Editing a minibinder against the molybdopterin synthase sulfur carrier subunit

The target was the bacterial molybdopterin synthase sulfur carrier subunit.

Target sequence: MKVNVLAFGIAKEIVGGSTVEVELTSDATVGELRAELEEQYPRLAQLASFMIAVNNEYAVADNALQQRDEIAIIPPVSGG

Starting minibinder sequence: DPDFTKEEVIGFLKAHRDDAIKTIRESDSEKVRAYLRKKVKELEAVLSDPSLTLAELQKRLARIATQVAKFLAAQ

The two are predicted to dock like this:
């Protein structure tokens, strides 16, 4: 399953674009997405913390993902 | 799974308000400026309401930040 993740501010600079495609298993969770993002982009892991929103809602690690979900990284700062 | 304090979520909200204000100042598009002025007002209303709980602040931040990210990506 491939999901598209919206990135803005410092997150956009870190991932190199306003969206990033992430490949996940077909039954992946938000926690698995966070882990994959931090592995591919160590600078995201270096932020104090960032939030993940799914379909305009705050998402927790156990929430399941679908390919059509609208996903955004919410960084703790606006960027440099 | 990170836990956020109320103060940390308020910091997120303030940073996003300040980024929106900066984008308004730098944008040549009235469509962008008008949209973001509305979002700044939403963020300021959230920041000025002492009755909002941590969960309510997180929900408002997620909604507003996602809407802004989606709008800007479409420009």
């Amino acid at each position: 399953m491939k999901v598209n993740v919206l990135a803005f501010g410092i997150a956009k600079e870190i991932v190199g674009g306003s969206t990033v495609e992430v490949e996940l298993t077909s039954d992946a969770t938000v926690g698995e997405l966070r882990a994959e993002l931090e592995e591919q982009y160590p600078r995201l892991a270096q932020l104090a913390s960032f939030m993940i929103a799914v379909n305009n809602e705050y998402a927790v690690a156990d929430n399941a993902l679908q390919q059509r979900d609208e996903i955004a990284i919410i960084p703790p700062v606006s960027g440099g | 799974d990170p836990d956020f304090t109320k103060e940390e979520v308020i910091g997120f909200l303030k940073a996003h308000r300040d980024d929106a204000i900066k984008t308004i100042r730098e944008s040549d598009s009235e469509k962008v400026r008008a949209y973001l002025r509305k979002k700044v007002k939403e963020l300021e209303a959230v920041l000025s309401d002492p009755s909002l709980t941590l969960a309510e602040l997180q929900k408002r931040l997620a909604r507003i930040a996602t809407q802004v990210a989606k709008f800007l990506a479409a420009q």

Every structure and binding outcome described here came from computational prediction, not from measurement.

Mutant 1. Q58N+L61R was predicted to weaken binding greatly relative to the starting design, which remained the current lead. On binder helix 3, Q58 had rested against target Y58, and L61 against target M51 and I74. The mutant could not be placed reliably on the target, so its contacts were unknown. Forcing a charged arginine against two nonpolar side chains was a plausible cause, although the shorter amide at position 58 may have contributed.

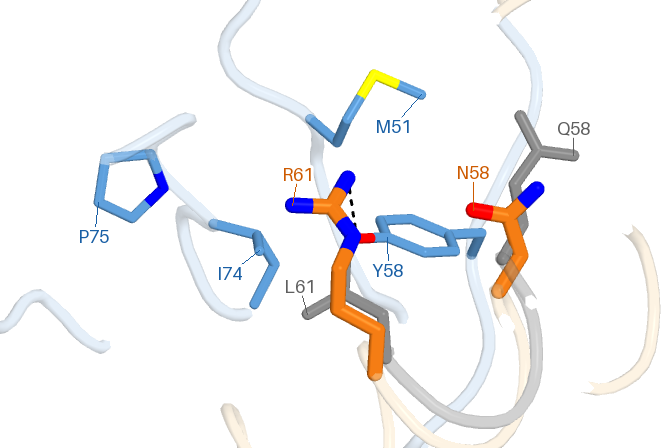
Binder edits Q58N+L61R beside target M51, Y58, I74 and P75, with old side chains in gray, new ones in orange and target residues in blue. Throughout, dashed lines are the polar contacts of just the one model drawn; a bond that most other predictions lack is treated as absent in the text.

Mutant 2. D18E+D19F gave stronger predicted binding and became the current lead. On binder helix 1, D19 had lain against target S78, whereas F19 met the target loop residues F8 and G9. Binder position 18 went from no lasting contact to grazing target S78. An aromatic ring can cover both another ring and the exposed backbone of a glycine, which may have helped, but the two edits were not separated here.

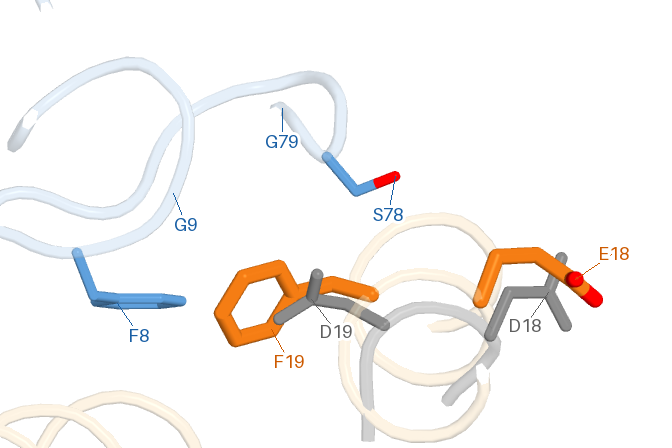
Binder edits D18E+D19F with target F8, G9, S78 and G79.

Mutant 3. With Q67G+L72K, predicted binding was much weaker. Binder Q67 had only brushed target N56, a contact that glycine gave up, while position 72 stayed marginally in touch with target F8. Elsewhere, binder F19 lost target F8 and binder A62 lost target Y58. Glycine tends to destabilize helices, so a loosened helix 3 might have disturbed the wider interface, as might a new charge near the target's aromatic ring.

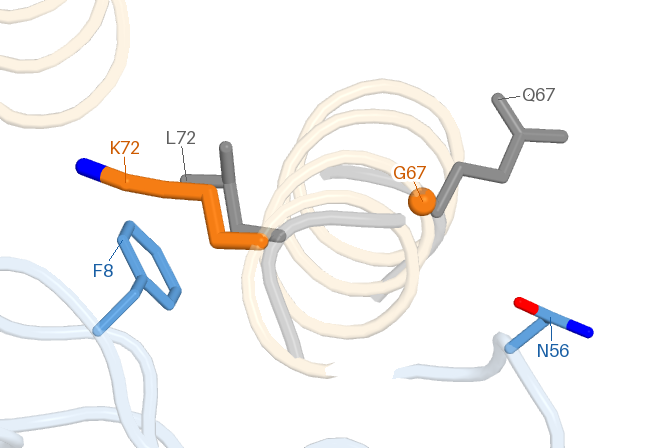
Binder edits Q67G+L72K with target F8 and N56.

Mutant 4. F12Y+L61F sharply weakened predicted binding. Binder F12, on helix 1, had nestled among target F50, M51, I74, P75 and P76. Tyrosine made a hydrogen bond to the backbone of target S49 but retained only M51 and P76 from that group. Binder F61 met target M51 and I74, as leucine had. Two enlarged side chains may have crowded the same nonpolar patch, at a cost that the hydrogen bond did not repay.

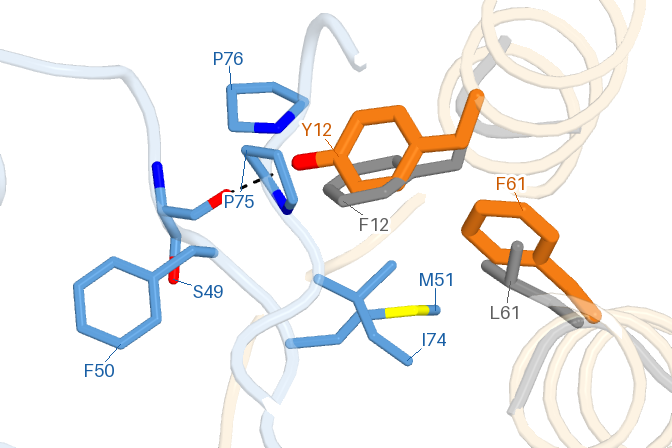
Binder edits F12Y+L61F with target S49, F50, M51, I74, P75 and P76.

Mutant 5. Predicted binding was far weaker for E18L+K70L. Binder position 18 skimmed target S78 both before and after. On helix 3, binder K70 had formed a salt bridge with target E70; leucine still touched that glutamate and also reached target L6, but could not pair with the charge. Losing the salt bridge seemed the likelier cause, though neither edit was tested alone.

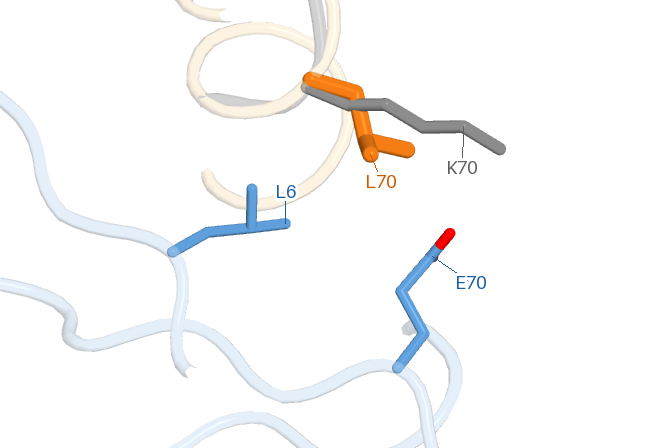
Binder edit K70L with target L6 and E70.

Mutant 6. Q58L was predicted to strengthen binding and was carried into the current lead. The binder's glutamine had contacted only target Y58, while leucine spanned target M51 and Y58. Farther away, binder H16 gained contact with target P75, and binder V68 with target F8. A nonpolar side chain probably suited the methionine and the tyrosine ring better than an amide did, extending the hydrophobic surface beside binder L61.

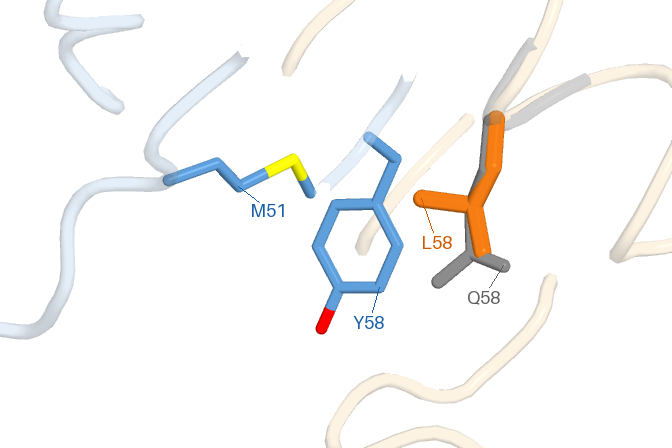
Binder edit Q58L with target M51 and Y58.

Mutant 7. D3N left predicted binding about the same and was not kept. D3, in the binder's N-terminal loop, had made only glancing contact with target Y58, and asparagine had no consistent partner. The negative charge at this peripheral position appeared to matter little.

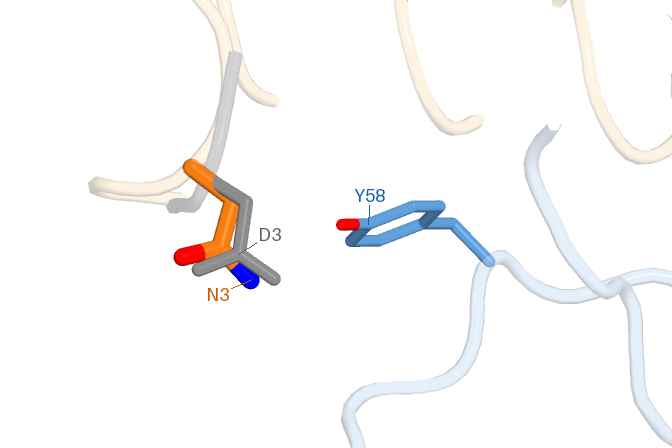
Binder edit D3N with target Y58.

Mutant 8. L58E made predicted binding much weaker. Glutamate stayed against target Y58 but no longer reached target M51, and binder V68 lost target F8. Glutamate is costly to strip of water unless it finds a compensating partner. The single edits at binder position 58 thus ordered leucine above glutamine and well above glutamate, suggesting a preference for nonpolar chemistry.

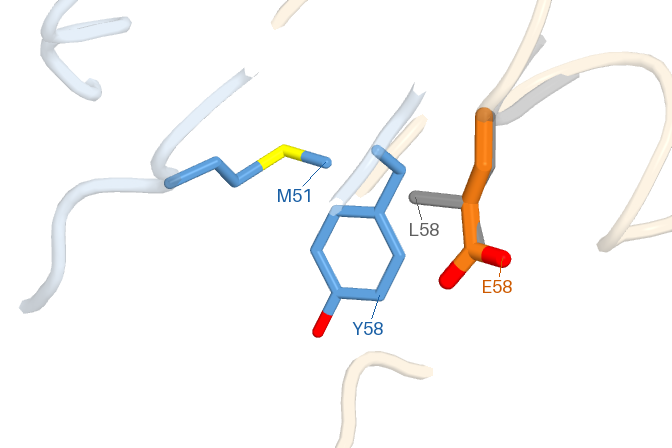
Binder edit L58E with target M51 and Y58.

Mutant 9. F12I+H16L strengthened predicted binding, and this mutant became the current lead. Binder I12 only grazed target M51, I74, P75 and P76, where phenylalanine had fitted closely. Binder L16 kept target F8 but gave up histidine's contact with target P75, including a hydrogen bond to its backbone. Binder V68 also lost target F8. These thinner contacts did not explain the gain, although leucine's greater tendency to form helices could have played a part.

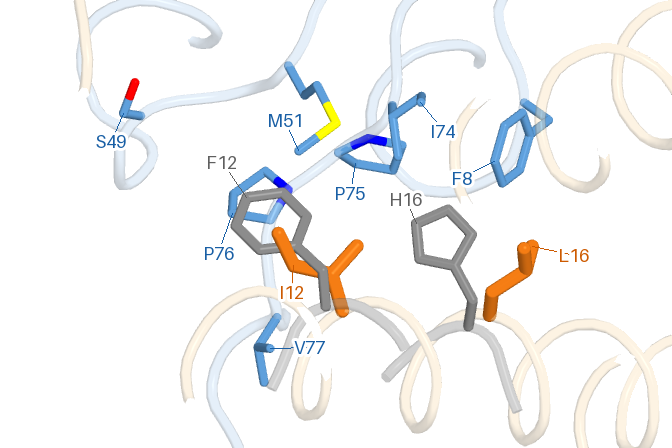
Binder edits F12I+H16L with target F8, M51, I74, P75 and P76.

Mutant 10. T66F was predicted to weaken binding substantially. On binder helix 3, threonine had sat against target N56, E70 and A72. Phenylalanine kept all of these and added target I71, while binder I12 gained target V77. However, binder K70 lost its packing against target E70. The bulky ring may have displaced the lysine at this partly polar site, outweighing the added contacts.

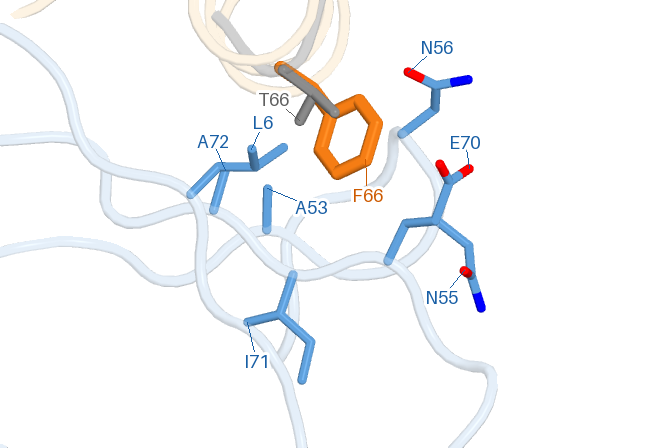
Binder edit T66F with target N56, E70, I71 and A72.

Mutant 11. For F4M+Q67V, predicted binding was weaker. The binder's loop residue F4 had covered target S49, M51 and Y58, but methionine reached only Y58. Binder position 67 still just brushed target N56, which binder R63 now contacted. A flexible chain may have covered the surface less well than a flat ring, and valine's poor fit to helices offered a second possible cause.

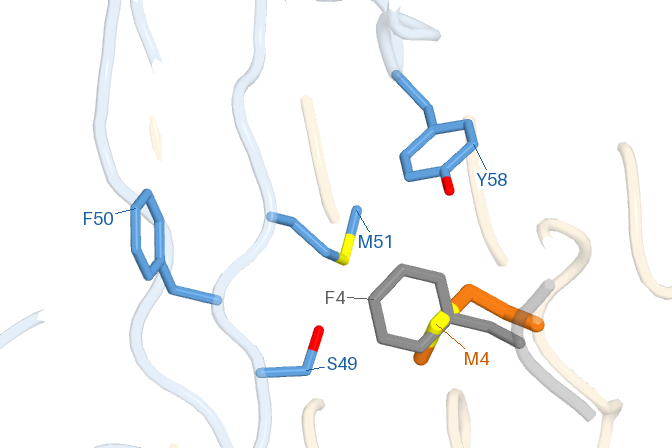
Binder edit F4M with target S49, F50, M51 and Y58.

Mutant 12. D1S+R60E produced essentially no change in predicted binding, so the current lead stood. Binder D1 had touched target V60 and A61 and made a hydrogen bond to the A61 backbone, whereas serine held no stable contact. Binder position 60 had no regular target partner with either charge. The contacts at the very tip of the binder therefore seemed dispensable.

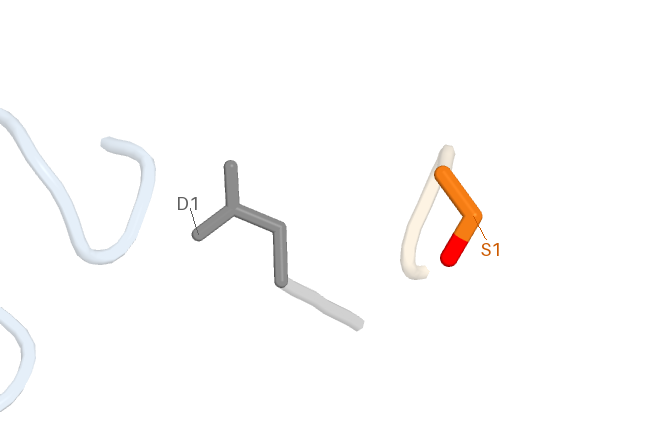
Binder edit D1S, with the old binder laid onto the new pose and no target residue near enough to draw.

Mutant 13. I12F gave stronger predicted binding and entered the current lead. The restored ring again settled among target F50, M51, I74, P75 and P76, probably filling space that isoleucine had left open, although binder T66 lost target A72. This mutant differed from mutant 6 only by H16L, which showed that H16L was favorable without F12I. It had apparently masked the cost of that edit in mutant 9.

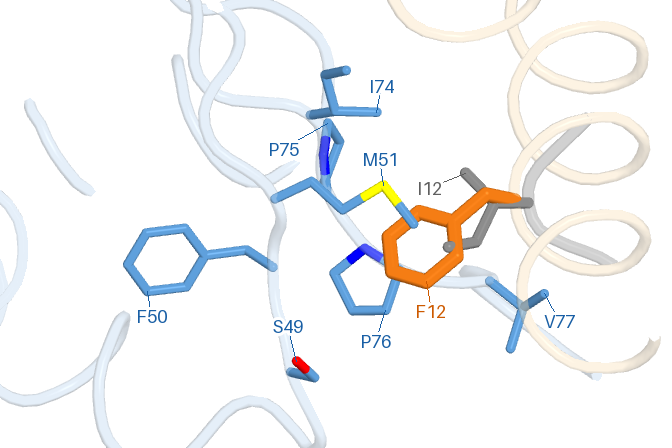
Binder edit I12F with target F50, M51, I74, P75 and P76.

Mutant 14. With F4Y, predicted binding was roughly unchanged, and the edit was not adopted. Tyrosine preserved the contacts with target M51 and Y58 and added hydrogen bonds to target S49 and to the backbone of S49 and F50. The ring appeared to be the useful feature, with the new bonds perhaps only replacing those that the same groups would make to water.

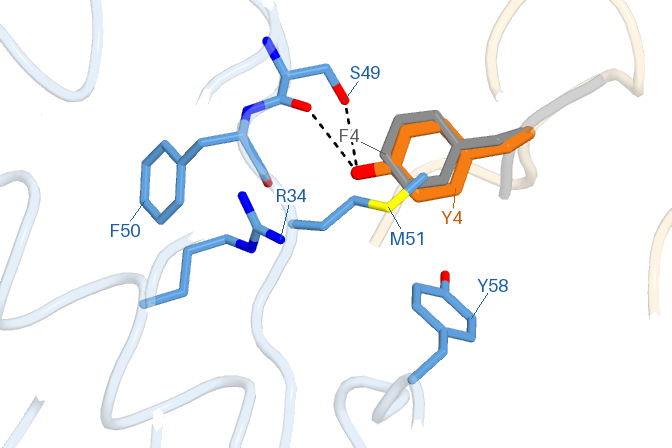
Binder edit F4Y with target S49, F50, M51 and Y58.

Mutant 15. F19D had little effect on predicted binding, and the current lead kept F19. Aspartate left target F8 and G9 for target S78 and a hydrogen bond to the backbone of target G79, while binder A15 also gained S78. Binder position 19 thus seemed to have two comparable options, one aromatic and one polar. This cautioned against crediting mutant 2 to D19F alone, although nearby binder position 16 had changed since then.

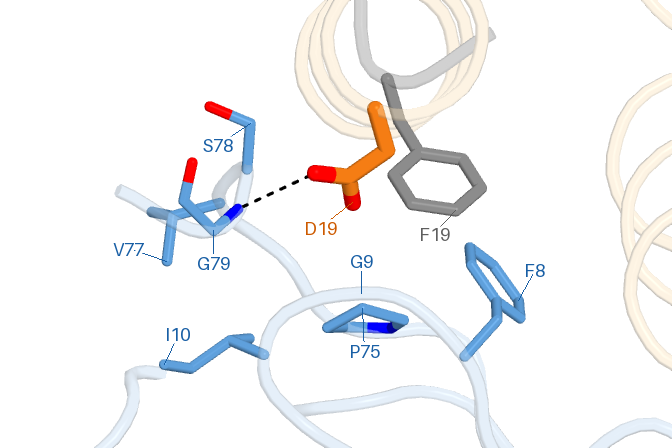
Binder edit F19D with target F8, G9, S78 and G79.

Mutant 16. F19Q+L61E was predicted to weaken binding severely. Binder Q19 retained target F8 and G9, but binder E61 abandoned target M51 and I74 to lie against target Y58 and form a hydrogen bond with it. Binder F4 lost target S49 and Y58, and binder F12 lost target F50. Given the tolerance seen at position 19, a charge in the hydrophobic center was the more probable cause, echoing mutant 1.

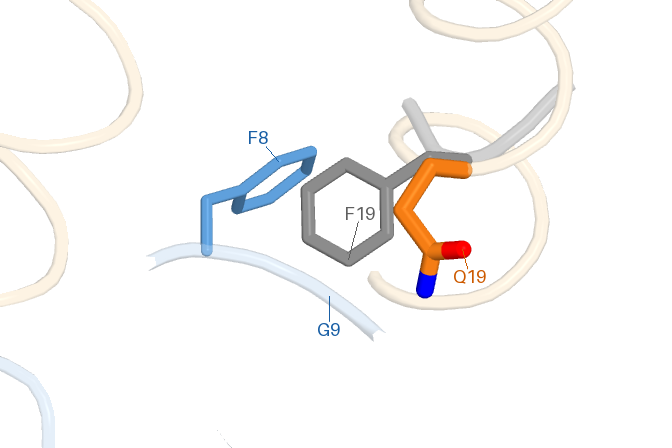
Binder edit F19Q with target F8 and G9.

Mutant 17. F4E+T66I weakened predicted binding. Binder E4 held none of the ring's contacts with target S49, M51 and Y58. Binder I66 kept target E70 but traded N56 for A53, V54 and N55. Helix 3 appeared to shift: its K59 gained a salt bridge with target E57 and its R63 met target N56, while its L58 lost target M51 and its A62 lost target Y58. The new polar contacts apparently did not replace the lost packing, and either edit could have been responsible.

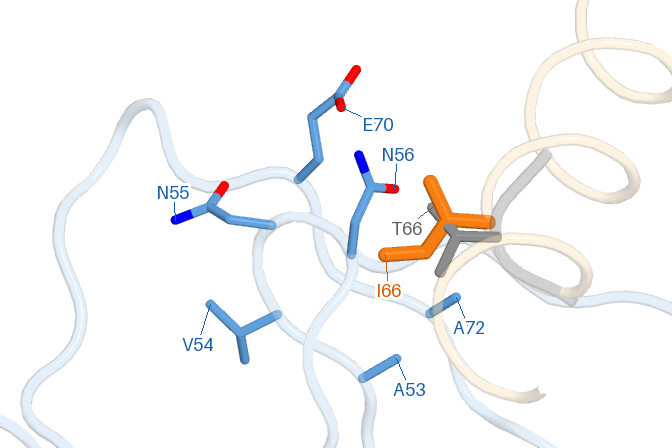
Binder edit T66I with target A53, V54, N55, N56 and E70.

Mutant 18. Predicted binding was weaker with F12R+A15S. Binder R12 formed a hydrogen bond to the backbone of target S49 and lay along target M51, P76 and V77, but lacked phenylalanine's contacts with F50, I74 and P75. Binder position 15 touched target V77 as either alanine or serine. Poorer filling of the nonpolar patch was the likely cost, even though binder D1 gained target V60 and binder T66 regained target A72.

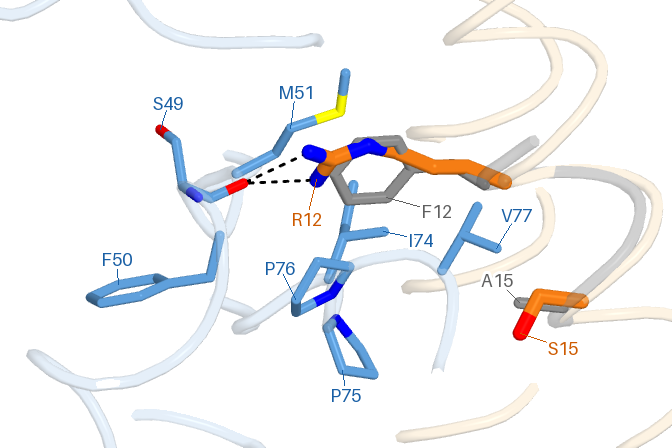
Binder edits F12R+A15S with target S49, F50, M51, I74, P75, P76 and V77.

Mutant 19. G11I+A65M led to far weaker predicted binding. On helix 1, binder I11 reached target V77, where glycine had made no lasting contact. On helix 3, binder M65 kept alanine's contacts with target F8 and I74 and added P75. The contacts alone did not account for the loss. One possibility was that the larger side chains wedged apart surfaces that already fitted closely.

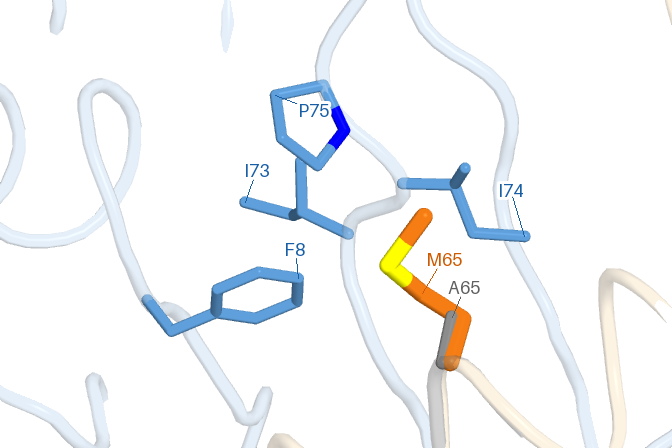
Binder edit A65M with target F8, I73, I74 and P75.

The best design overall was mutant 13, which carried H16L+D18E+D19F+Q58L relative to the start. Its predicted binding was much stronger than that of the starting design, and its interface was modelled with confidence.

Final sequence: DPDFTKEEVIGFLKALREFAIKTIRESDSEKVRAYLRKKVKELEAVLSDPSLTLAELLKRLARIATQVAKFLAAQ

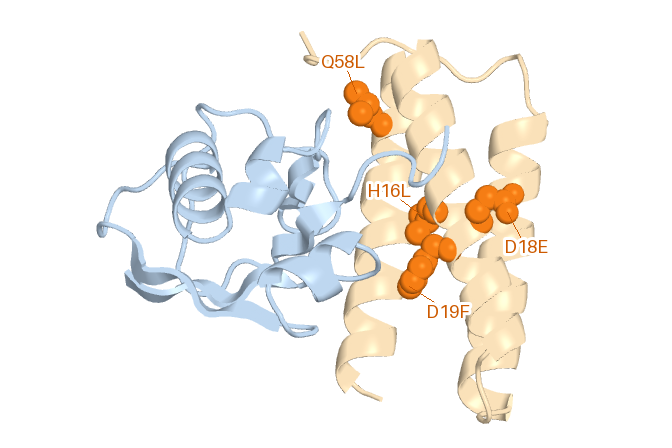
The whole final complex, with the target in pale blue, the binder in pale orange and the side chains that differ from the start as orange spheres.

The predictions favored a binder that covered the target's nonpolar surface around M51, I74 and F8 with hydrophobic side chains of fitting size. Binder position 12 did best as phenylalanine, spanning target F50, M51 and I74 to P76. Leucine suited binder position 58, against target M51 and Y58, and position 16, against target F8. At binder position 4, phenylalanine and tyrosine served about equally. Evidence from paired edits also supported keeping binder L61 against target M51 and I74, a small alanine at position 65, and a lysine at position 70 to pair with target E70. Binder positions 1, 3, 19 and 60 were more forgiving.

The predictions disfavored glutamate at binder position 58 and a bulky ring in place of binder T66. Less certainly, because those edits came in pairs, they also disfavored charges at binder positions 4, 12 and 61, added bulk at 11, 61 and 65, and glycine within helix 3. Extra hydrogen bonds or salt bridges brought no predicted gain when they came at the expense of the central hydrophobic packing.